# A minibinder on the surface of the endoribonuclease YbeY

The surface that this minibinder covered on YbeY, an endoribonuclease from the Parcubacteria group, had three parts: a hydrophobic patch where a helix met the β-sheet, a run of charged side chains on the strands, and a proline-rich loop. The 92-residue binder lay across them mainly with its first and fourth helices. All structures and binding outcomes described here were computed predictions, and none came from an assay.

Target sequence: MIRVIVRSKYRKYEKLEKEVRKAARAALGFLGKDNVSVEVNLVGNGEIKNLNRKFRKKNKVANVLSFSEPTGFPHPESRLCLLGEIYLAPDRVRAEGEELGRLAVHGVLHLLGFSHSREGDKMKMEKLEEKING

Starting binder sequence: MKKLKLSPEERKKYIEFLIEKIKIKADSYPGKLQKEAKKLVKELEKNKDNLTEEVIEKLAEKVEKLKEKYKNVKESDLRIFSYAIEVLRRIA

Backbone model:
């Protein structure tokens, strides 16, 4: 079972939840994940800028941030493993000309340890995003 | 509910992660729930070096009262409070 919980800080984002849920669920399914859950939080530019400053030490608006659960962290007695939380800023995503679903996929890949820090990892991540979105 | 066998250092690390998780989510909450999340953080910080079953059950009672007070709020907005108690019971 794959559970994607989408929360919206503002009512205006609630119409975007289905798109985000579908994209994140598709990414997890494509990667062969099972018995997992993920939480996606739709927030404003102010909130994601604050998160980026406080927890990534960057003073700018991000479009997506991911916070993974540590390996071995205790879970409730639920059989679903919580992978972590993704924060998306729909207004920022739109302003950059990006698609919200693609950023949801990007957030899932980051939760699972994919990264742009090495050239090989960057190309691998981009290929996966194309396959998932394509 | 089964408890993990943890060293004091491991237990403290898990409590500190739980605190950080709640702090991260707090900005995404409606105003009154944000305040409740910050109260939980303060209690966890106060007790992270000496977490007892008595402290956990007192916090659990507060969470149950909070859930009753906000019974018309989406379960997804209350999830972190129940999650926190379940984790604490596992690591105590």
């Amino acid at each position: 079972m794959i559970r994607v919980i989408v929360r919206s800080k503002y009512r205006k984002y609630e119409k975007l939840e289905k798109e985000v849920r579908k994209a994140a669920r598709a990414a997890l399914g494509f990667l062969g994940k099972d018995n997992v859950s993920v939480e996606v939080n739709l927030v404003g530019n102010g909130e994601i800028k604050n998160l980026n400053r406080k927890f990534r030490k960057k003073n700018k608006v991000a479009n997506v941030l991911s916070f993974s659960e540590p390996t071995g962290f205790p879970h409730p007695e639920s059989r679903l493993c919580l992978l972590g939380e993704i924060y998306l800023a729909p207004d920022r995503v739109r302003a950059e000309g990006e698609e919200l679903g693609r950023l949801a996929v990007h957030g899932v890949l980051h939760l699972l340890g994919f990264s742009h820090s090495r050239e090989g990892d960057k190309m691998k991540m981009e290929k996966l995003e194309e396959k998932i979105n394509g | 509910m089964k408890k993990l066998k943890l060293s004091p250092e491991e237990r403290k690390k898990y409590i500190e992660f739980l605190i950080e998780k709640i702090k991260i989510k707090a900005d995404s909450y409606p105003g009154k729930l944000q305040k409740e999340a910050k109260k939980l953080v303060k209690e966890l910080e106060k007790n992270k070096d000496n977490l007892t079953e008595e402290v956990i059950e007192k916090l659990a009672e507060k969470v149950e009262k909070l859930k009753e007070k906000y019974k018309n709020v989406k379960e997804s907005d209350l999830r972190i409070f129940s999650y926190a108690i379940e984790v604490l019971r596992r690591i105590a």

The target's patch was formed by Leu51, Phe55, Phe67 and Tyr87, with Lys54 at its edge. Its strands carried Arg7, Glu39 and Glu85, and its loop presented Glu69, Pro70, Phe73, Pro74 and Pro76. Each mutant was made from, and compared with, the best design up to that point, called the baseline.

## 1. Positions 34, 79 and 86

The first mutant had glutamate in place of Gln34 and lysine in place of both Arg79 and Glu86. On the target, Gln34 had grazed Lys9, Arg79 had rested against Ile5 near the like-charged Arg3, and Glu86 had touched Pro76.

The combination was predicted to be neutral and was not kept. Binder Lys86 formed a salt bridge with target Glu77, but the Ile5 contact disappeared, as did a hydrogen bond from binder Tyr83 to target Glu69. Gains and losses may have cancelled.

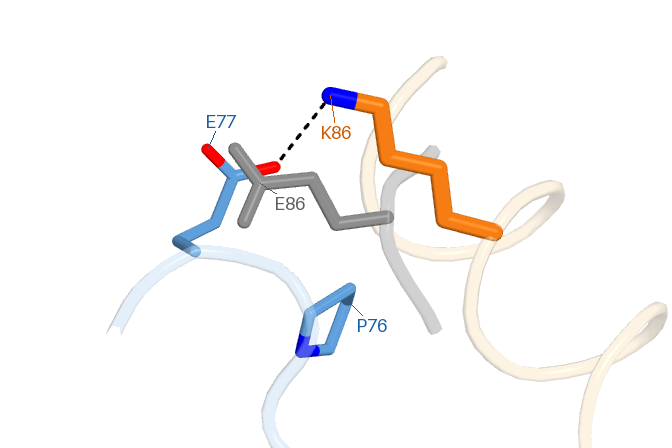
Lysine (orange) in place of binder Glu86 (gray), with target Pro76 and Glu77 (blue). Dashes in these pictures mark polar contacts in a single prediction; the text goes by what most predictions agree on, which may be fewer bonds.

## 2. Position 79

Phenylalanine in place of Arg79 removed the binder's positive charge beside target Arg3 and Ile5. This change was also predicted to be neutral, and the baseline stood. The ring lay against target Leu82 instead of Ile5, apparently trading one hydrophobic contact for another.

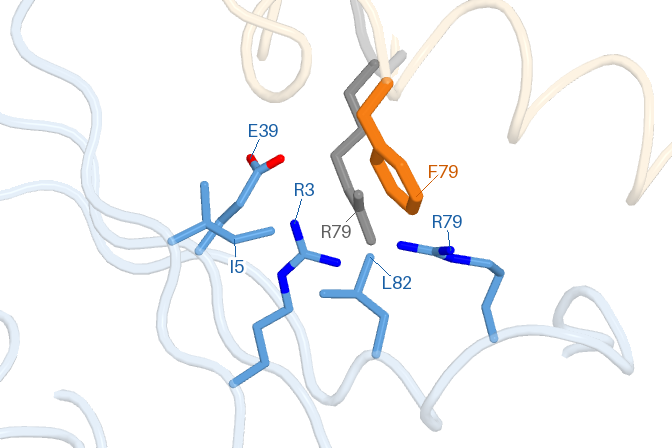
Phenylalanine in place of binder Arg79, with target Arg3, Ile5 and Leu82.

## 3. Position 23

Glutamate in place of Lys23 reversed a charge on the binder's first helix, where the lysine had only brushed target Phe55. Predicted to be beneficial, the mutant became the baseline. Glu23 made only glancing contact with target Lys54 and Phe55, so the likely gain was electrostatic, with a negative charge now lying near the target's lysine.

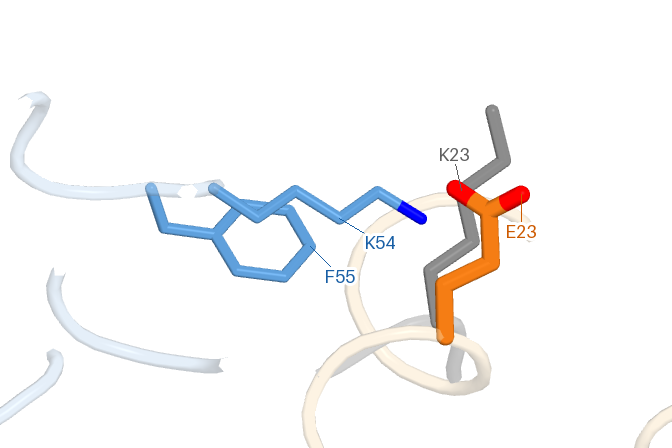
Glutamate in place of binder Lys23, with target Lys54 and Phe55.

## 4. Positions 25, 27 and 86

This mutant had arginine in place of Lys25, glutamate in place of Asp27 and leucine in place of Glu86. The old residues had made, respectively, a salt bridge to target Glu39, a backbone hydrogen bond to target Lys9 and a contact with target Pro76.

The set was predicted to be beneficial, and all three changes were carried forward. Arg25 paired with target Glu39 and Glu85 and hydrogen-bonded to Tyr87, although it lay close to the target's Arg7. Glu27 reached target Leu51 and formed a salt bridge with Lys54, while Leu86 kept the Pro76 contact. Longer charged side chains plausibly reached more partners, but this mutant alone could not apportion the credit.

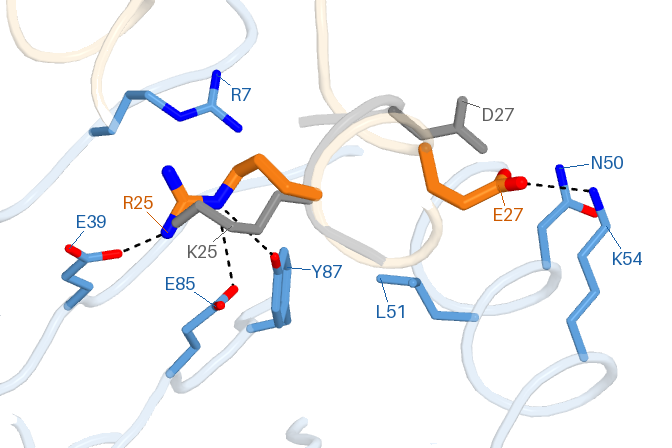
Arginine in place of binder Lys25 and glutamate in place of Asp27, with target Arg7, Glu39, Leu51, Lys54, Glu85 and Tyr87.

## 5. Positions 17, 27 and 74

Isoleucine in place of Phe17 was combined with aspartate in place of Glu27 and tyrosine in place of Lys74. Phe17 had lain against target Glu69, Pro70 and Phe73, and Glu27 against target Leu51 and Lys54. Lys74 had no stable partner.

Together the changes were predicted to be deleterious, and they were dropped. Ile17 still touched Pro70 and Phe73, but Asp27 made only a backbone hydrogen bond to target Lys9. The shorter acid was a plausible cause, though the other changes could have contributed.

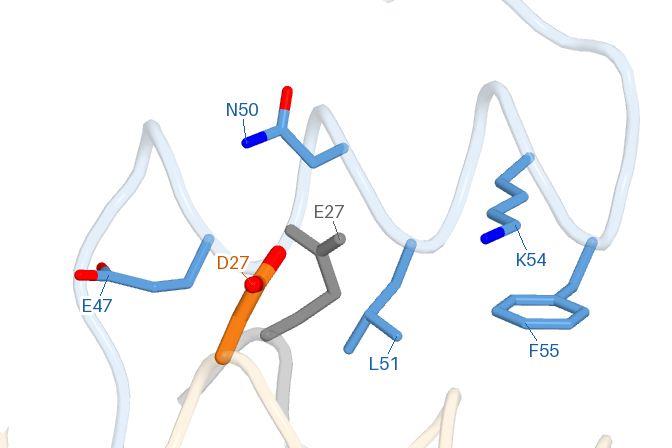
Aspartate in place of binder Glu27, with target Asn50, Leu51 and Lys54.

## 6. Position 27

Lysine in place of Glu27 reversed the charge of the binder side chain that had touched target Leu51 and paired with Lys54. The change was predicted to be strongly deleterious and was discarded. No reliable bound arrangement emerged, so new contacts could not be assigned. Repulsion from Lys54 was a reasonable inference.

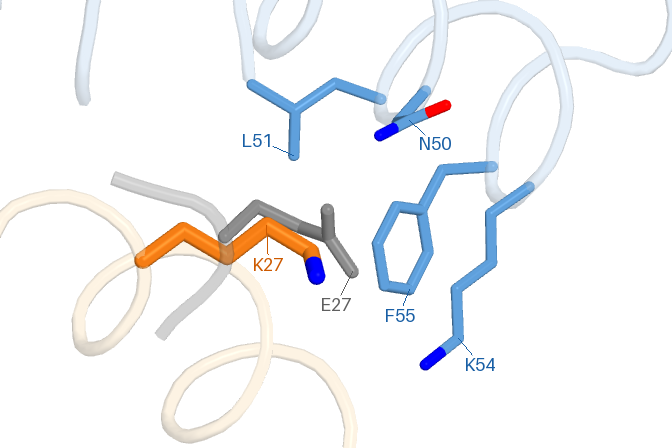
Lysine in place of binder Glu27, with target Leu51, Lys54 and Phe55.

## 7. Position 24

Threonine in place of Ile24 altered the binder residue seated among target Leu51, Phe55, Phe67 and Tyr87. The predicted effect was strongly deleterious, and isoleucine stayed. Threonine touched the same residues, but it was smaller and probably paid a penalty for burying a hydroxyl group among hydrophobic side chains. Nearby, target Lys54 switched its salt bridge from binder Glu27 to Glu23.

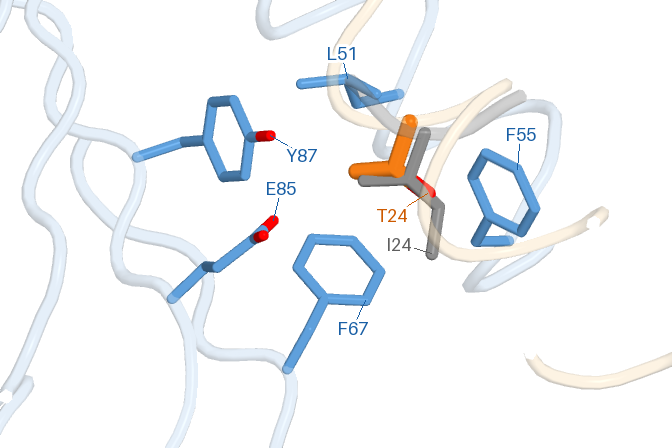
Threonine in place of binder Ile24, with target Leu51, Phe55, Phe67 and Tyr87.

## 8. Position 27

Aspartate in place of Glu27, now on its own, shortened the binder side chain that had reached target Leu51 and Lys54. It was predicted to be deleterious, leaving the baseline unchanged. Both contacts vanished, and Asp27 made only the backbone hydrogen bond to target Lys9. Since the charge was the same, glutamate's extra reach appeared to matter. This supported a role for position 27 in the outcomes of mutants 4 and 5.

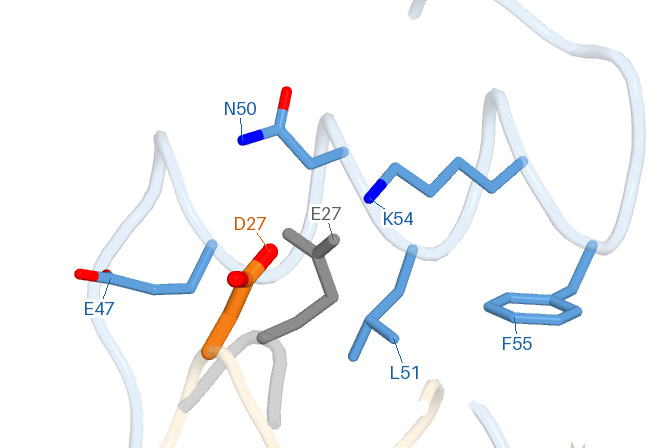
Aspartate in place of binder Glu27, with target Glu47, Asn50, Leu51 and Lys54.

## 9. Positions 3, 24 and 56

Here the binder had arginine in place of Lys3, phenylalanine in place of Ile24 and valine in place of Ile56. Of the old residues, only Ile24, in the hydrophobic patch, had made lasting contact with the target.

The mutant was predicted to be strongly deleterious and was set aside. Phe24 kept the patch contacts and added a backbone hydrogen bond to target Tyr87, while the other new residues found no stable partner. Binder Phe17, Glu20 and Lys21 now met target Phe67, suggesting that the interface had shifted around the larger ring.

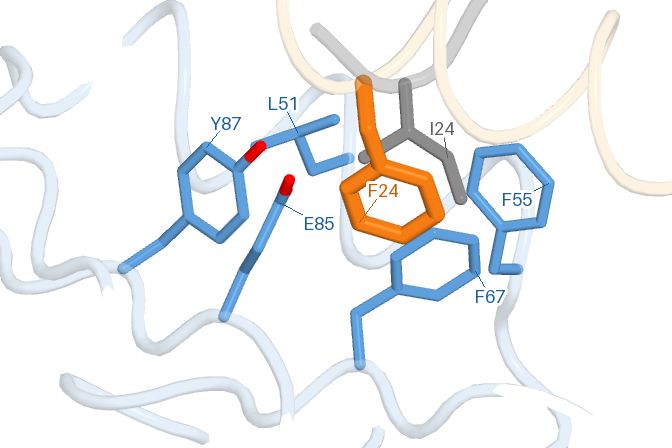
Phenylalanine in place of binder Ile24, with target Leu51, Phe55, Phe67 and Tyr87.

## 10. Position 24

Phenylalanine in place of Ile24 was next tried alone, at the same seat in the target's patch. It was predicted to be deleterious, though less severely than the triple change, and was not kept. The added contacts with target Phe67 recurred, and binder Glu27 lost its salt bridge to target Lys54. The ring was probably too bulky for the site. The contacts did not explain why mutant 9 had fared worse.

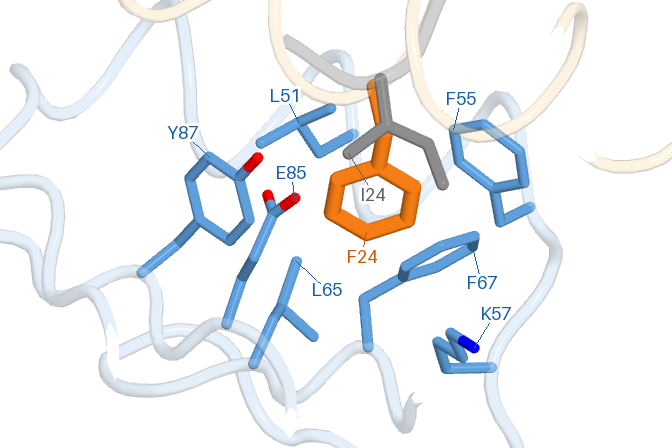
Phenylalanine in place of binder Ile24, with target Leu51, Phe55, Leu65, Phe67 and Tyr87.

## 11. Position 24

Glutamine in place of Ile24 put an amide where the binder's isoleucine had met target Leu51, Phe55, Phe67 and Tyr87. This change was predicted to be strongly deleterious and was rejected. Gln24 remained in the patch and hydrogen-bonded to target Glu85 and Tyr87, while target Lys54 again left binder Glu27 for Glu23. The new bonds presumably did not repay the cost of removing a polar group from water.

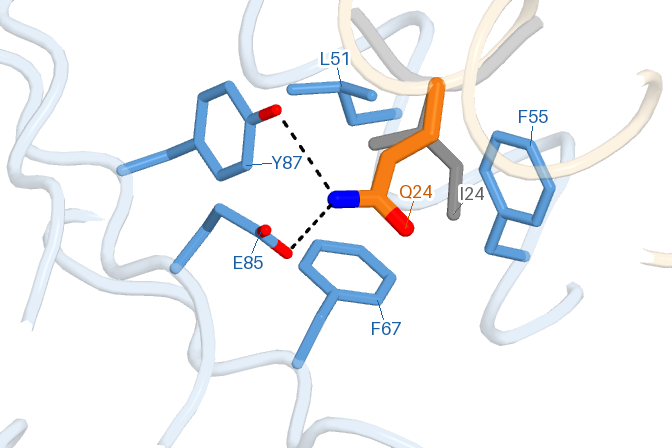
Glutamine in place of binder Ile24, with target Leu51, Phe55, Phe67, Glu85 and Tyr87.

## 12. Position 90

Lysine in place of Arg90 changed a residue on the binder's fourth helix that had leaned on target Pro74. The prediction was neutral, so arginine remained. Lysine made the same contact, which suggested that either aliphatic stem could serve against the proline ring.

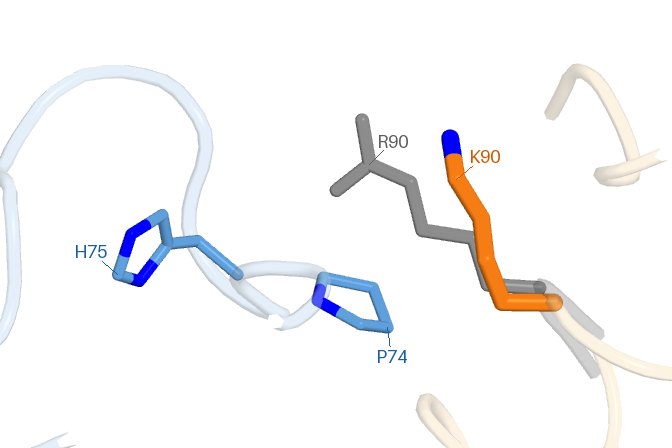
Lysine in place of binder Arg90, with target Pro74 and His75.

## 13. Position 17

Alanine in place of Phe17 removed the binder ring that had rested on target Glu69, Pro70 and Phe73. The change was predicted to be beneficial and entered the baseline. Ala17 still touched Pro70 and Phe73. Binder Leu18 now reached target Phe73 and binder Tyr14 settled against target Gly72, although some contacts with target Pro74 and Phe55 were lost. The small side chain may have let the loop sit more comfortably against the helix.

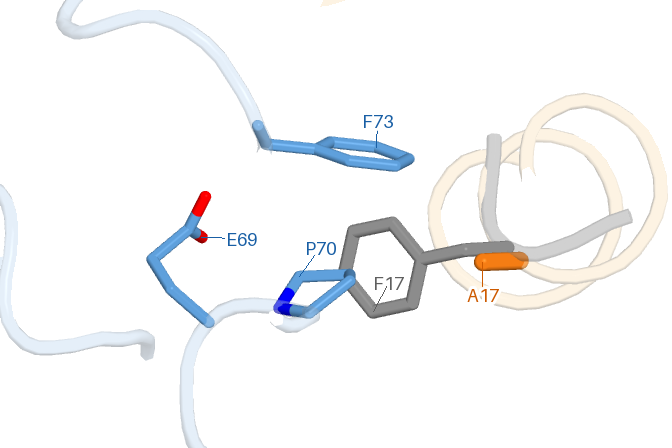
Alanine in place of binder Phe17, with target Glu69, Pro70 and Phe73.

## 14. Position 29

Leucine in place of Tyr29 altered a binder loop residue that had lain along target Arg7. Predicted to be neutral, it was not adopted. Leu29 only skimmed target Arg7 and Lys9, so the tyrosine's contact seemed to contribute little.

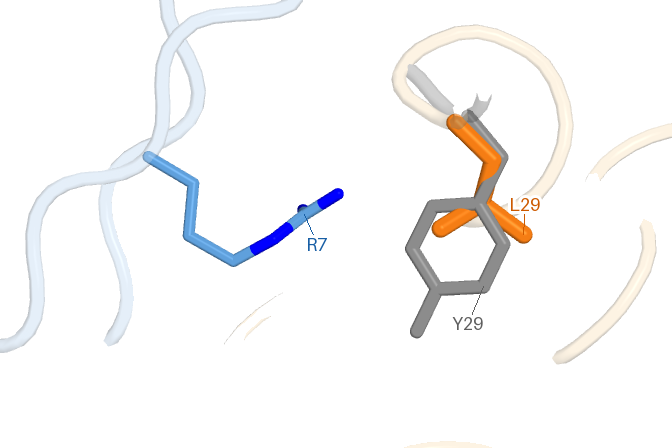
Leucine in place of binder Tyr29, with target Arg7.

## 15. Position 72

Glycine in place of Asn72 removed a binder loop side chain that had no persistent partner on the target. This too was predicted to be neutral, and the baseline held. Glycine likewise made no stable contact, as expected for a position outside the interface.

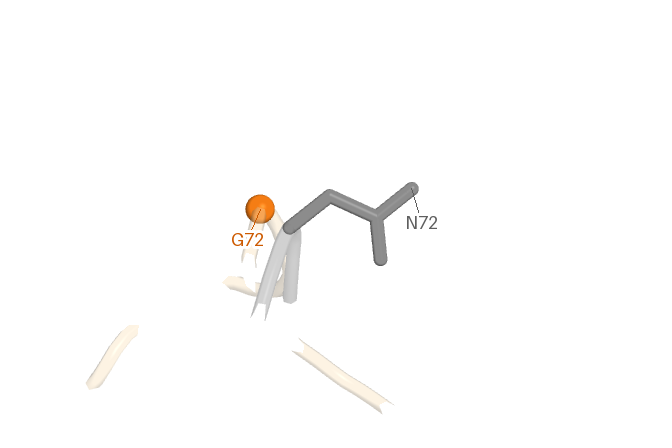
Glycine in place of binder Asn72, with no target residue near enough to be drawn.

## 16. Position 83

Glutamate in place of Tyr83 removed a binder ring that had contacted target Glu69, Phe73 and Pro76, with hydrogen bonds to Glu69 and the Pro74 backbone. The change was predicted to be deleterious, and tyrosine was retained. Glu83 touched only Pro76, and polar contacts elsewhere lapsed, including the salt bridge from binder Lys21 to target Glu85. Loss of the ring and its hydrogen bonds was the likely cause, perhaps compounded by placing an acid near Glu69.

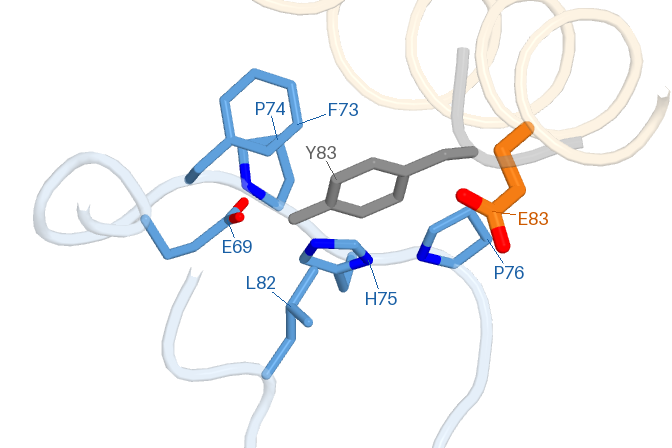
Glutamate in place of binder Tyr83, with target Glu69, Phe73, Pro74 and Pro76.

## The final design and the target's preferences

Mutant 13 was the best design overall, with predicted binding far better than that of the starting binder. It carried glutamate in place of Lys23 and Asp27, arginine in place of Lys25, leucine in place of Glu86 and alanine in place of Phe17.

Final binder sequence: MKKLKLSPEERKKYIEALIEKIEIRAESYPGKLQKEAKKLVKELEKNKDNLTEEVIEKLAEKVEKLKEKYKNVKESDLRIFSYAILVLRRIA

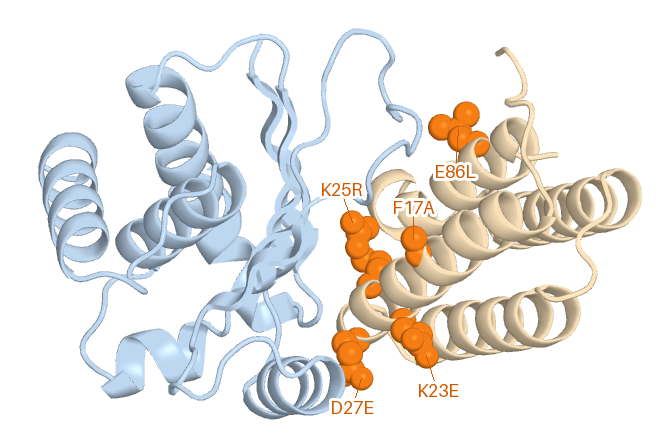
The final complex, with the target pale blue, the binder pale orange and the side chains that differ from the start as orange spheres.

The predictions favored a medium-sized aliphatic side chain at binder position 24, where isoleucine suited the target's hydrophobic patch better than any replacement tried. Beside it they favored glutamates at positions 23 and 27, near target Lys54. Position 27 appeared to need length as well as charge: in the final model it still reached target Leu51, although its salt bridge was no longer evident. Binder Lys21 and Arg25 complemented the target's Glu39, Glu69 and Glu85, and binder Ser28 and Asp77 engaged target Arg7, but none of these positions was tested alone.

Against the target's proline-rich loop, the predictions favored a small residue at binder position 17 and tyrosine at position 83. The single changes at positions 29, 72, 79 and 90 made little difference. The choices to avoid, by the same predictions, were a polar or bulky aromatic residue at position 24, a shortened or positive side chain at position 27, and an acid at position 83.